Variants of an antibody Fv against a DUF3892 protein

The target is a DUF3892 domain-containing protein from Paenibacillus, with this sequence: MDANRVIAVRVGPPETAEHHITHFKMESRAEMTQYEMIVYVQATPKTYYTYAGEKKTYLEIGRTVERVPYVRTHSDSTPDNNLLNLPRF

Our starting Fv, with VH and VL each numbered sequentially, is: VH: QVQLVQSGAEVKKPGASVKVSCKASGYTFTKHTLNWMRQAPGQGLEWMGWIISRGGLTKYADKFQGRVTFTLDTSISTAYMELSRLRSDDTAVYYCARMDVYTESLIYWGQGTLVTVSS VL: DVVMTQSPLSLPVTLGQPASISCRSSQSLLDSDGESDLHWYLQKPGQSPQLLIYKASNRASGVPDRFSGSGSGTDFTLKISRVEAEDVGVYYCMQSKQGSYTFGQGTKLEIK

Predicted complex (target, then binder):
Amino acid sequence: MDANRVIAVRVGPPETAEHHITHFKMESRAEMTQYEMIVYVQATPKTYYTYAGEKKTYLEIGRTVERVPYVRTHSDSTPDNNLLNLPRF
Amino acid sequence: QVQLVQSGAEVKKPGASVKVSCKASGYTFTKHTLNWMRQAPGQGLEWMGWIISRGGLTKYADKFQGRVTFTLDTSISTAYMELSRLRSDDTAVYYCARMDVYTESLIYWGQGTLVTVSS
Amino acid sequence: DVVMTQSPLSLPVTLGQPASISCRSSQSLLDSDGESDLHWYLQKPGQSPQLLIYKASNRASGVPDRFSGSGSGTDFTLKISRVEAEDVGVYYCMQSKQGSYTFGQGTKLEIK
């Protein structure tokens, strides 16, 4: 039960982008809001992660065009929406 | 308004410990990272580490690892920094500051606490 | 560890003249958005530090537009277009990459 692994998300409307995610469910069963996850990801880089298939993908901070921070998967230069592919809870 | 109010100046002997408090108001204390810095007389700023209030996670700068401890009392929105085995070169003003997630920088600073270590 | 190096360490300036302070990091401070995790602070005499510039080039709220930041990656510059008496103090760059923070040595700006 890994406290650092995200296994599911809750997404608010319109549910089309990673900055619409409102909550993260950890493998440890903990729930974290987007804001709480931002704080932890900023403080501890390369710590929180999810899997895209078999690939471990770290969480990082992204920004909207208005520069509002949100949590996204580590960029490999493609907007792959790995977090949006997770189960809902 | 966000405020960080620190405890008063202290005079300590070498070998003692000091515990500086930082009382927060004007924001949700449990949702933020609090940082500690110090500044020796006539010297630059030096980062000591941070504490995240939820989960109690800490990080200490290597120089202070093993001598410094950060703690919280969330019931009174107060953070503490304790430095042990004090030496004369620990004489400094100690600051707490809050990280801001938007700017990713330290916006809100306490007023500083002078700790003097002398025999 | 990221080492931050400022120059000059002492900067006497005539009132009304421009000033420029350099900051170099031992490692790239670029994030995945192409911005740099580099910030500038001013510590006026007898005061706590205050934020001037965040993420290399963004002025903090309430900071006059005579202050500007530039640079990316490893080399950064803070400029004051016209120094005023209230600008006296010590200027610090700080990096926030990798969850640990490092200040430059400081640049003392004074009026000559």
């Amino acid at each position: 039960m890994d406290a650092n692994r995200v296994i599911a998300v809750r997404v608010g409307p319109p549910e089309t982008a990673e900055h619409h995610i409102t909550h993260f469910k950890m493998e440890s069963r903990a729930e974290m809001t987007q804001y709480e996850m931002i704080v932890y990801v900023q403080a501890t880089p390369k710590t929180y992660y999810t899997y895209a298939g078999e690939k471990k993908t770290y969480l990082e901070i992204g920004r909207t065009v208005e520069r509002v921070p949100y949590v996204r998967t580590h960029s490999d230069s493609t907007p792959d929406n790995n977090l949006l592919n997770l189960p809902r809870f | 308004q966000v405020q960080l109010v620190q405890s008063g100046a202290e005079v300590k002997k070498p070998g003692a410990s000091v515990k500086v408090s930082c009382k927060a108001s004007g924001y949700t204390f449990t949702k933020h990272t609090l940082n500690w810095m110090r500044q020796a007389p006539g010297q630059g700023l030096e980062w000591m580490g941070w504490i995240i209030s939820r989960g109690g996670l800490t990080k200490y700068a290597d120089k202070f690892q093993g001598r410094v401890t950060f703690t919280l009392d969330t019931s009174i929105s107060t953070a503490y920094m304790e430095l042990s085995r004090l030496r004369s070169d620990d004489t400094a003003v100690y600051y707490c500051a809050r990280m801001d997630v938007y700017t990713e920088s330290l916006i809100y600073w306490g007023q500083g606490t002078l700790v003097t270590v002398s025999s | 560890d990221v080492v931050m190096t400022q120059s000059p360490l002492s900067l006497p300036v005539t009132l009304g003249q421009p000033a420029s302070i350099s900051c170099r990091s031992s490692q790239s401070l670029l994030d995945s958005d192409g911005e740099s995790d580099l910030h500038w602070y001013l510590q006026k005499p007898g005061q706590s530090p205050q934020l001037l510039i965040y993420k290399a080039s963004n002025r903090a709220s309430g900071v006059p537009d005579r202050f500007s930041g530039s640079g990316s990656g490893t080399d950064f510059t803070l400029k004051i277009s016209r120094v005023e008496a209230e600008d006296v103090g010590v200027y610090y760059c700080m990096q926030s990459k990798q969850g640990s923070y490092t200040f430059g040595q400081g640049t003392k700006l004074e009026i000559k």

Nothing here is measured in an experiment; the structures and binding effects are all computed predictions.

We begin by mutating VL glutamate 35 to tyrosine, in CDR-L1. Predicted affinity rises sharply. The glutamate forms a salt bridge with target Arg67, whereas the tyrosine hydrogen-bonds to that arginine and lies against both it and target Arg63. Nearby, VL Ser32 gains contacts with target Glu60, Ile61 and Arg72, although VL Asp33 loses its salt bridge to Arg72. Arginines offer flat surfaces as well as charge, which may favor a ring here. This design becomes the incumbent, the one we build on.

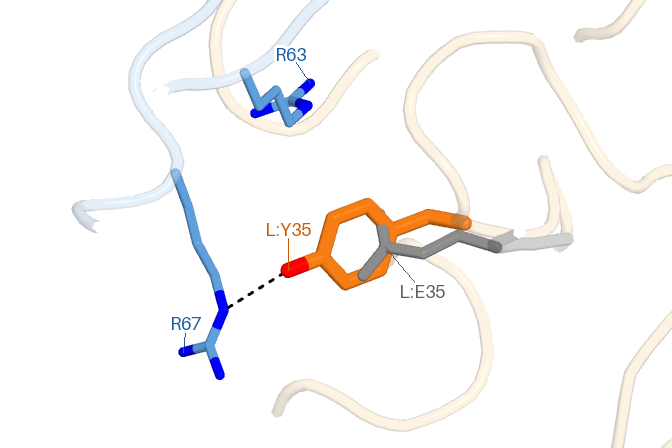
VL glutamate 35 to tyrosine beside target Arg63 and Arg67, with the old side chain gray, the new one orange and the target blue. Here and below, any dashes link polar atoms that lie close in one sampled model; a bond that most other predictions lack is treated as absent in the text.

Next we take VL glycine 99 to serine, in CDR-L3, and the design is predicted to bind far worse. The glycine just grazes target Gln42, Ala43 and Pro45, and with serine the Fv cannot be placed reliably. Perhaps, among its present neighbors, this position has little room for a side chain.

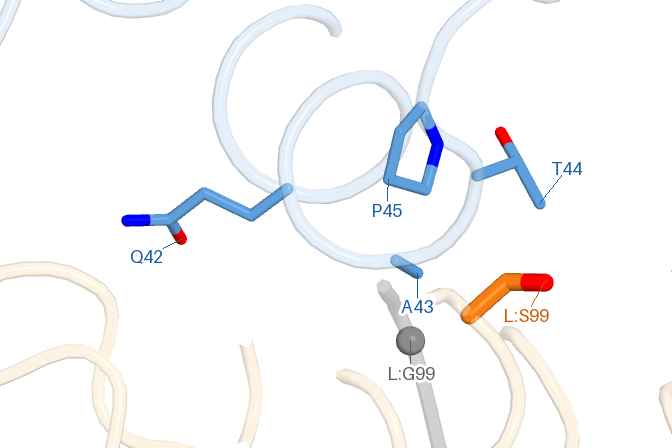
VL glycine 99 to serine, near target Gln42, Ala43, Thr44 and Pro45.

In CDR-H2, mutating VH isoleucine 52 to arginine makes binding less likely, by the model. Both side chains rest against target Tyr40, and arginine adds a hydrogen bond to target Tyr48. But VH Arg54 loses its packing against target Glu36 and its backbone hydrogen bond to Tyr40. Disturbing that neighbor may cost more than the new contacts repay.

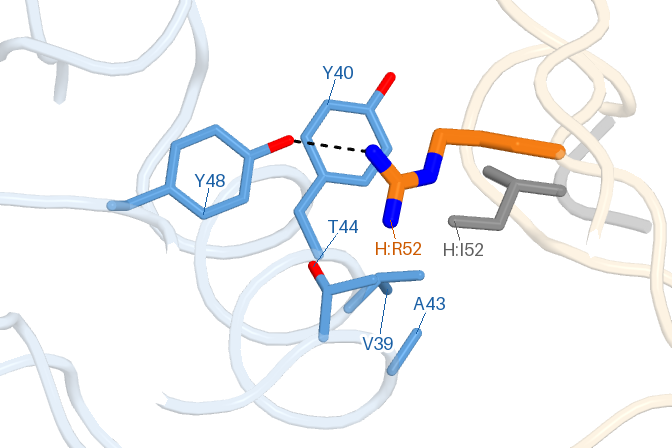
VH isoleucine 52 to arginine, with target Val39, Tyr40 and Tyr48.

Back in CDR-L1, we change VL serine 32 to glycine. Predicted affinity falls steeply. The backbone hydrogen bond to target Arg72 survives, but the serine's contact with target Glu60 and its hydrogen bond to the backbone of target Ile61 both disappear. That small hydroxyl seems to help fasten the loop to the target's strand.

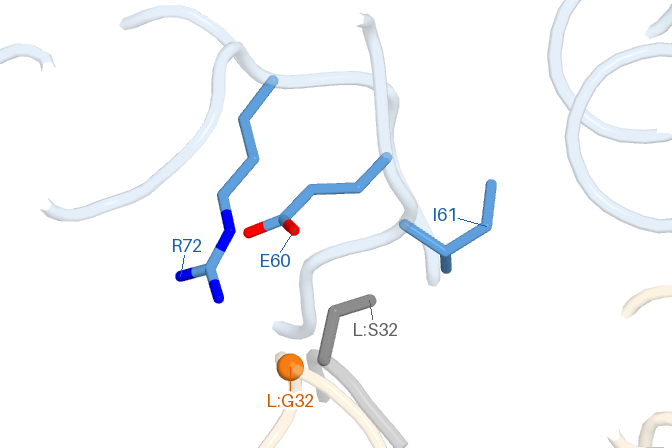
VL serine 32 to glycine, beside target Glu60, Ile61 and Arg72.

Now three mutations come together: VH lysine 31 to phenylalanine in CDR-H1, VH isoleucine 52 to methionine, and VL serine 32 to tyrosine. The design is predicted to bind much worse. The phenylalanine keeps the lysine's contact with target Tyr35 and adds Glu36, while the methionine stays against target Tyr40. The tyrosine touches target Glu60 and His74 but lacks the serine's hydrogen bonds to Ile61 and Arg72. Given the glycine result, that loss is a reasonable suspect, though we cannot separate the three effects.

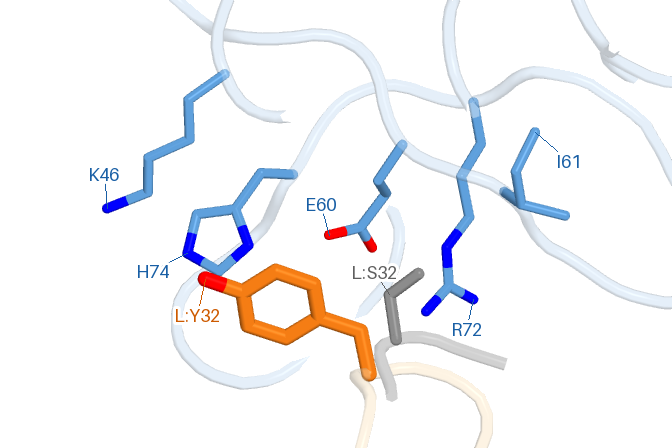
VL serine 32 to tyrosine, among target Glu60, Ile61, Arg72 and His74.

When we mutate VH leucine 57 to alanine, in CDR-H2, predicted affinity falls. Leucine leans on target Tyr40, while alanine makes no lasting contact. VH Arg54 again loses contacts with target Glu36 and Tyr40, and VH His32 loses its hydrogen bond to target Tyr35. Some packing appears elsewhere, but the longer hydrophobic side chain probably helps seat the loop on this helix.

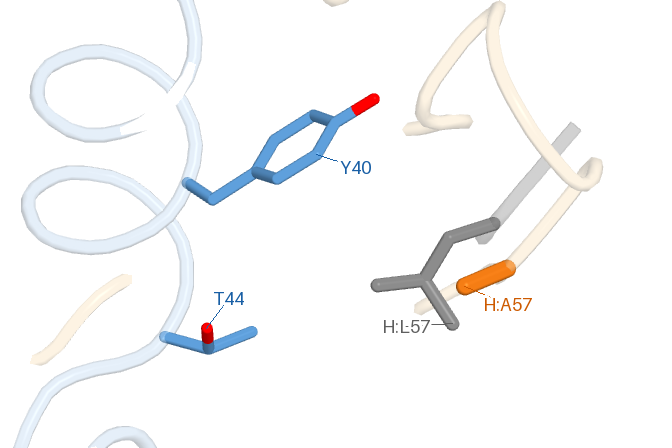
VH leucine 57 to alanine, near target Tyr40 and Thr44.

Moving to CDR-H3, we change VH valine 101 to phenylalanine. By the model, this design is far less likely to bind. Valine nestles against target Tyr35 and Ile38 while its backbone hydrogen-bonds to target Gln42. With phenylalanine, no dependable arrangement of the complex emerges, suggesting that the ring is too large for this spot.

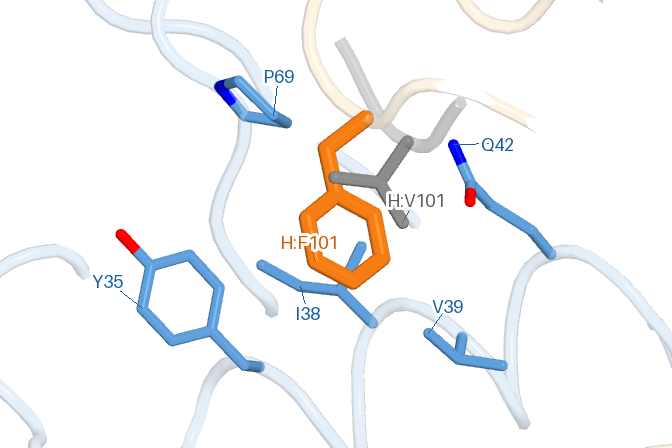
VH valine 101 to phenylalanine, among target Tyr35, Ile38, Val39 and Gln42.

We then mutate VH glycine 55 to aspartate, in CDR-H2, and the design is predicted to bind better. Glycine only brushes target Tyr40. Aspartate sits against it, hydrogen-bonds to it and forms a salt bridge with target Arg29. These gains apparently outweigh two losses, the backbone hydrogen bond from VH Arg54 to Tyr40 and the salt bridge from VH Glu104 to target Arg63. The incumbent now carries VH Asp55 along with VL Tyr35.

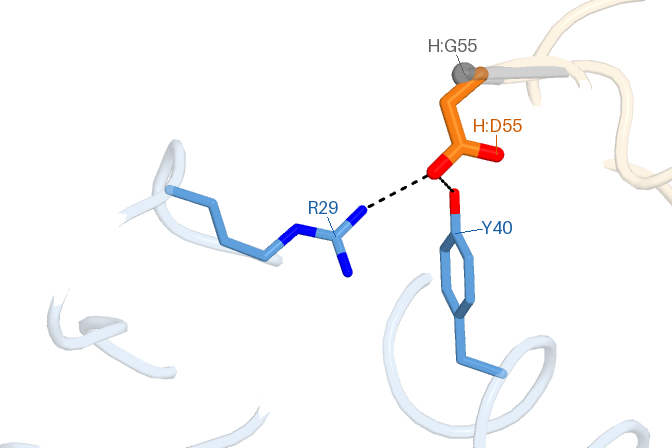
VH glycine 55 to aspartate, beside target Arg29 and Tyr40.

At the same position, we take VH aspartate 55 to methionine. Predicted affinity falls a long way. Methionine finds no stable contact, and VH Arg54 and Leu57 also stop packing against target Tyr40, although VH Glu104 regains its salt bridge. The site seems to reward a short side chain that accepts hydrogen bonds over a long, greasy one.

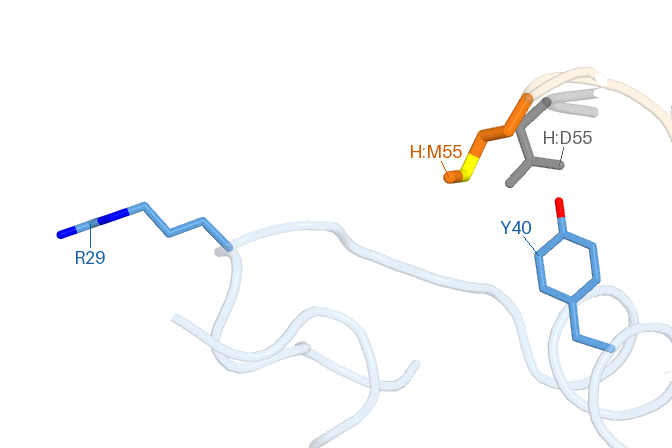
VH aspartate 55 to methionine, with target Arg29 and Tyr40.

Returning to CDR-L3, we try VL glycine 99 to methionine, which is predicted to bind far worse. Where glycine skims target Gln42, Ala43 and Pro45, methionine leaves the binding geometry uncertain. Crowding is plausible, but we have no trustworthy new contacts to confirm it.

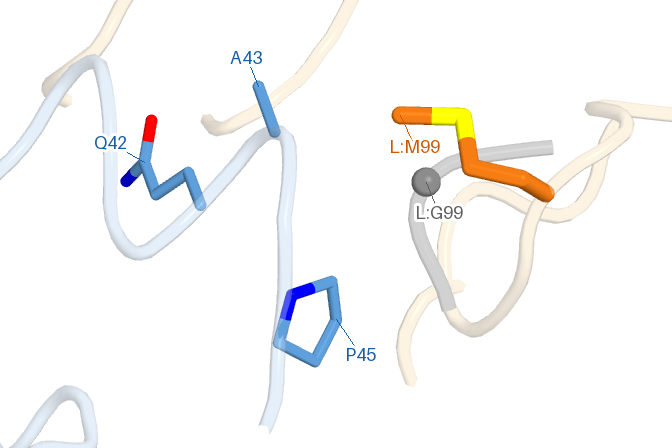
VL glycine 99 to methionine, overlaid on the earlier design's pose near target Gln42, Ala43 and Pro45.

Our next design combines VH isoleucine 52 to aspartate, VH arginine 54 to glycine and, in CDR-L2, VL lysine 55 to threonine. Binding becomes much less likely, by the model. In the incumbent, the isoleucine covers target Val39 and Tyr40, and the arginine forms a salt bridge with target Glu36, touches Tyr40 and hydrogen-bonds to the Glu31 backbone. The variant has no reliable placement. Removing the arginine and lysine might ease repulsion from target Arg29 and Arg63, respectively, but losing the CDR-H2 contacts probably matters more. No single mutation can take the blame.

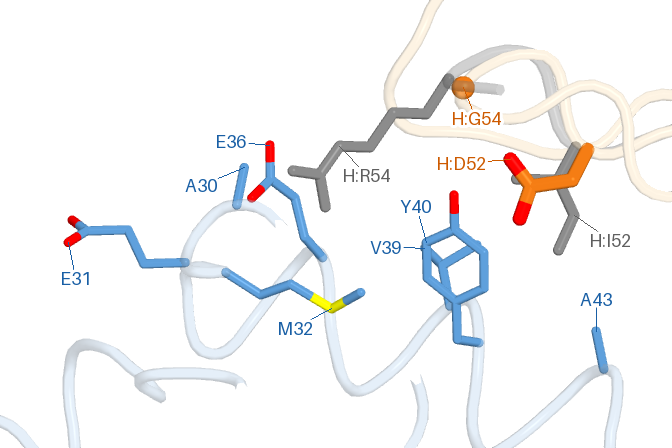
VH arginine 54 to glycine and isoleucine 52 to aspartate, overlaid on the earlier design's pose by target Glu31, Glu36, Val39 and Tyr40.

In CDR-H3, we change VH tyrosine 102 to threonine, and predicted affinity is essentially unchanged. The tyrosine's contact with target Arg67 and its hydrogen bond to the target Glu66 backbone go, while VH Val101 picks up target Val39. Both tyrosine and threonine hydrogen-bond to target Arg63 through their backbone, which may matter more than the ring. The incumbent keeps its tyrosine.

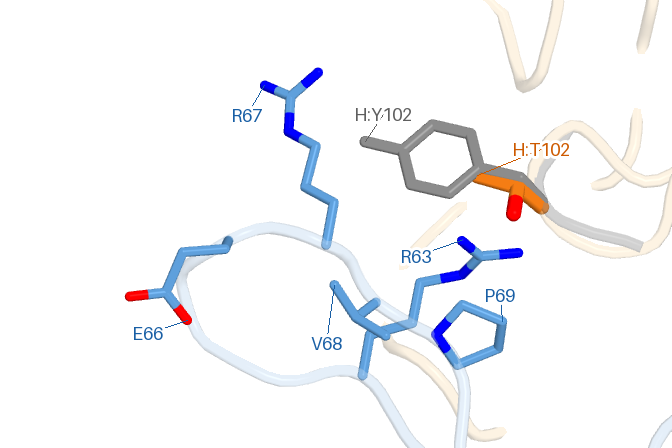
VH tyrosine 102 to threonine, beside target Arg63, Glu66 and Arg67.

Now we alter CDR-H3 and CDR-L3 together, with VH glutamate 104 to glutamine, VL glycine 99 to serine and VL tyrosine 101 to lysine. Predicted affinity rises. The glutamine stays against target Gln42, though without the glutamate's hydrogen bond. The serine turns a glancing contact into a hydrogen bond with the backbone of target Ala43, and the lysine just reaches Gln42, where the tyrosine has no consistent contact. Recall that this same serine, alone in an earlier incumbent, is predicted to bind far worse. Its changed surroundings may let it fit, but the credit belongs to the set, and all three mutations enter the incumbent.

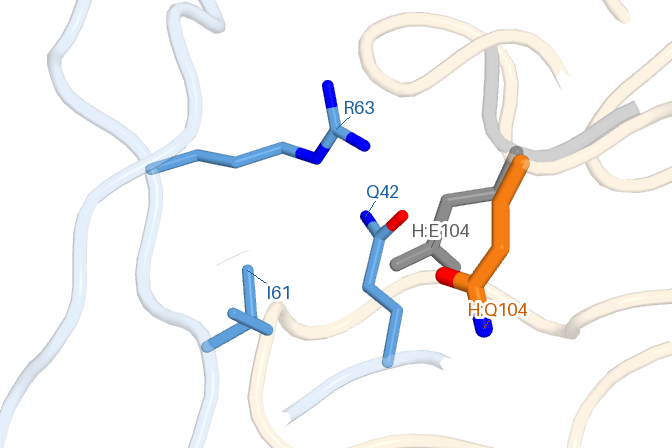
VH glutamate 104 to glutamine, with target Gln42, Ile61 and Arg63.

Another combination takes VH histidine 32 to tryptophan, VH arginine 54 to tyrosine and VL aspartate 33 to tyrosine. It is predicted to bind much worse. In the incumbent, the histidine in CDR-H1 touches target Tyr35 and the arginine pairs with target Glu36. The aspartate in CDR-L1 lies along target Ile61 to Arg63, now forming a salt bridge with Arg63. With three bulky aromatics, the complex cannot be modelled with confidence. Lost charge pairs and crowding could both contribute.

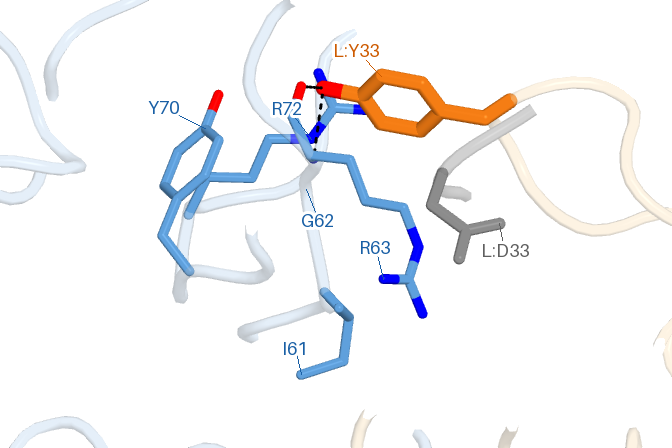
VL aspartate 33 to tyrosine, near target Ile61, Gly62, Arg63 and Arg72.

With VH tyrosine 102 to arginine, predicted affinity falls sharply. The tyrosine contacts target Arg63 and Arg67, whereas the variant settles into no convincing position. Since threonine is tolerated here, losing the ring is an unlikely explanation. More probably, a long, positive side chain is unwelcome beside those arginines.

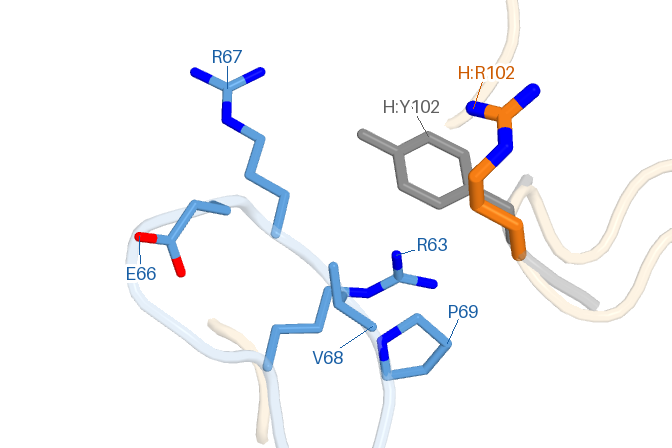
VH tyrosine 102 to arginine, overlaid on the earlier design's pose by target Arg63, Glu66 and Arg67.

Mutating VH glutamine 104 to asparagine leaves the design about as likely to bind, by the model. Both amides rest against target Gln42, so the difference in length seems to matter little. The incumbent retains glutamine.

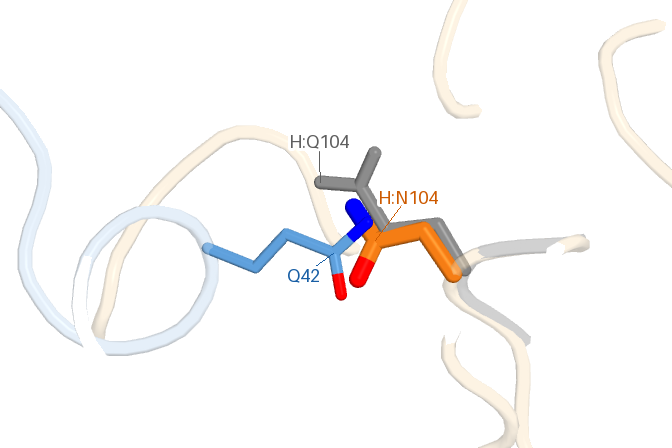
VH glutamine 104 to asparagine, beside target Gln42.

The best design of the series therefore carries VH Asp55 and Gln104 with VL Tyr35, Ser99 and Lys101. It is predicted to bind far better than the start, through a confidently modelled interface. Its sequence is: VH: QVQLVQSGAEVKKPGASVKVSCKASGYTFTKHTLNWMRQAPGQGLEWMGWIISRDGLTKYADKFQGRVTFTLDTSISTAYMELSRLRSDDTAVYYCARMDVYTQSLIYWGQGTLVTVSS VL: DVVMTQSPLSLPVTLGQPASISCRSSQSLLDSDGYSDLHWYLQKPGQSPQLLIYKASNRASGVPDRFSGSGSGTDFTLKISRVEAEDVGVYYCMQSKQSSKTFGQGTKLEIK

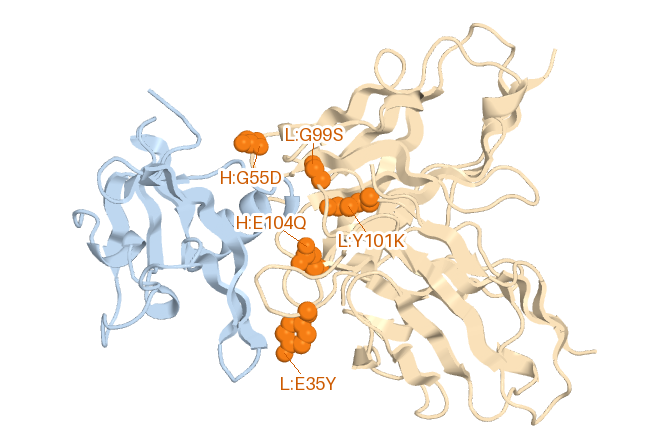
The whole final complex, with the target pale blue, the binder pale orange and side chains that differ from the start as orange spheres.

So what does this target want? Along its helix, the predictions favor hydrophobic VH Ile52 and Leu57 around target Tyr40, a short hydrogen-bond acceptor such as aspartate at VH 55, and VH Arg54 opposite target Glu36. They favor compact VH Val101 against target Tyr35 and Ile38. Along the strands, they prefer the small hydroxyl of VL Ser32 and the aromatic VL Tyr35 against target Arg63 and Arg67, probably helped by acidic VL Asp33. Serine at VL 99 is favored only in the company of VH Gln104 and VL Lys101, with asparagine an equal substitute at VH 104, while VH 102 accepts tyrosine or threonine.

The predictions argue against bulk at VH 101 or VL 99, methionine at VH 55, arginine at VH 52 or 102, and trimming away the side chains of VL Ser32 or VH Leu57.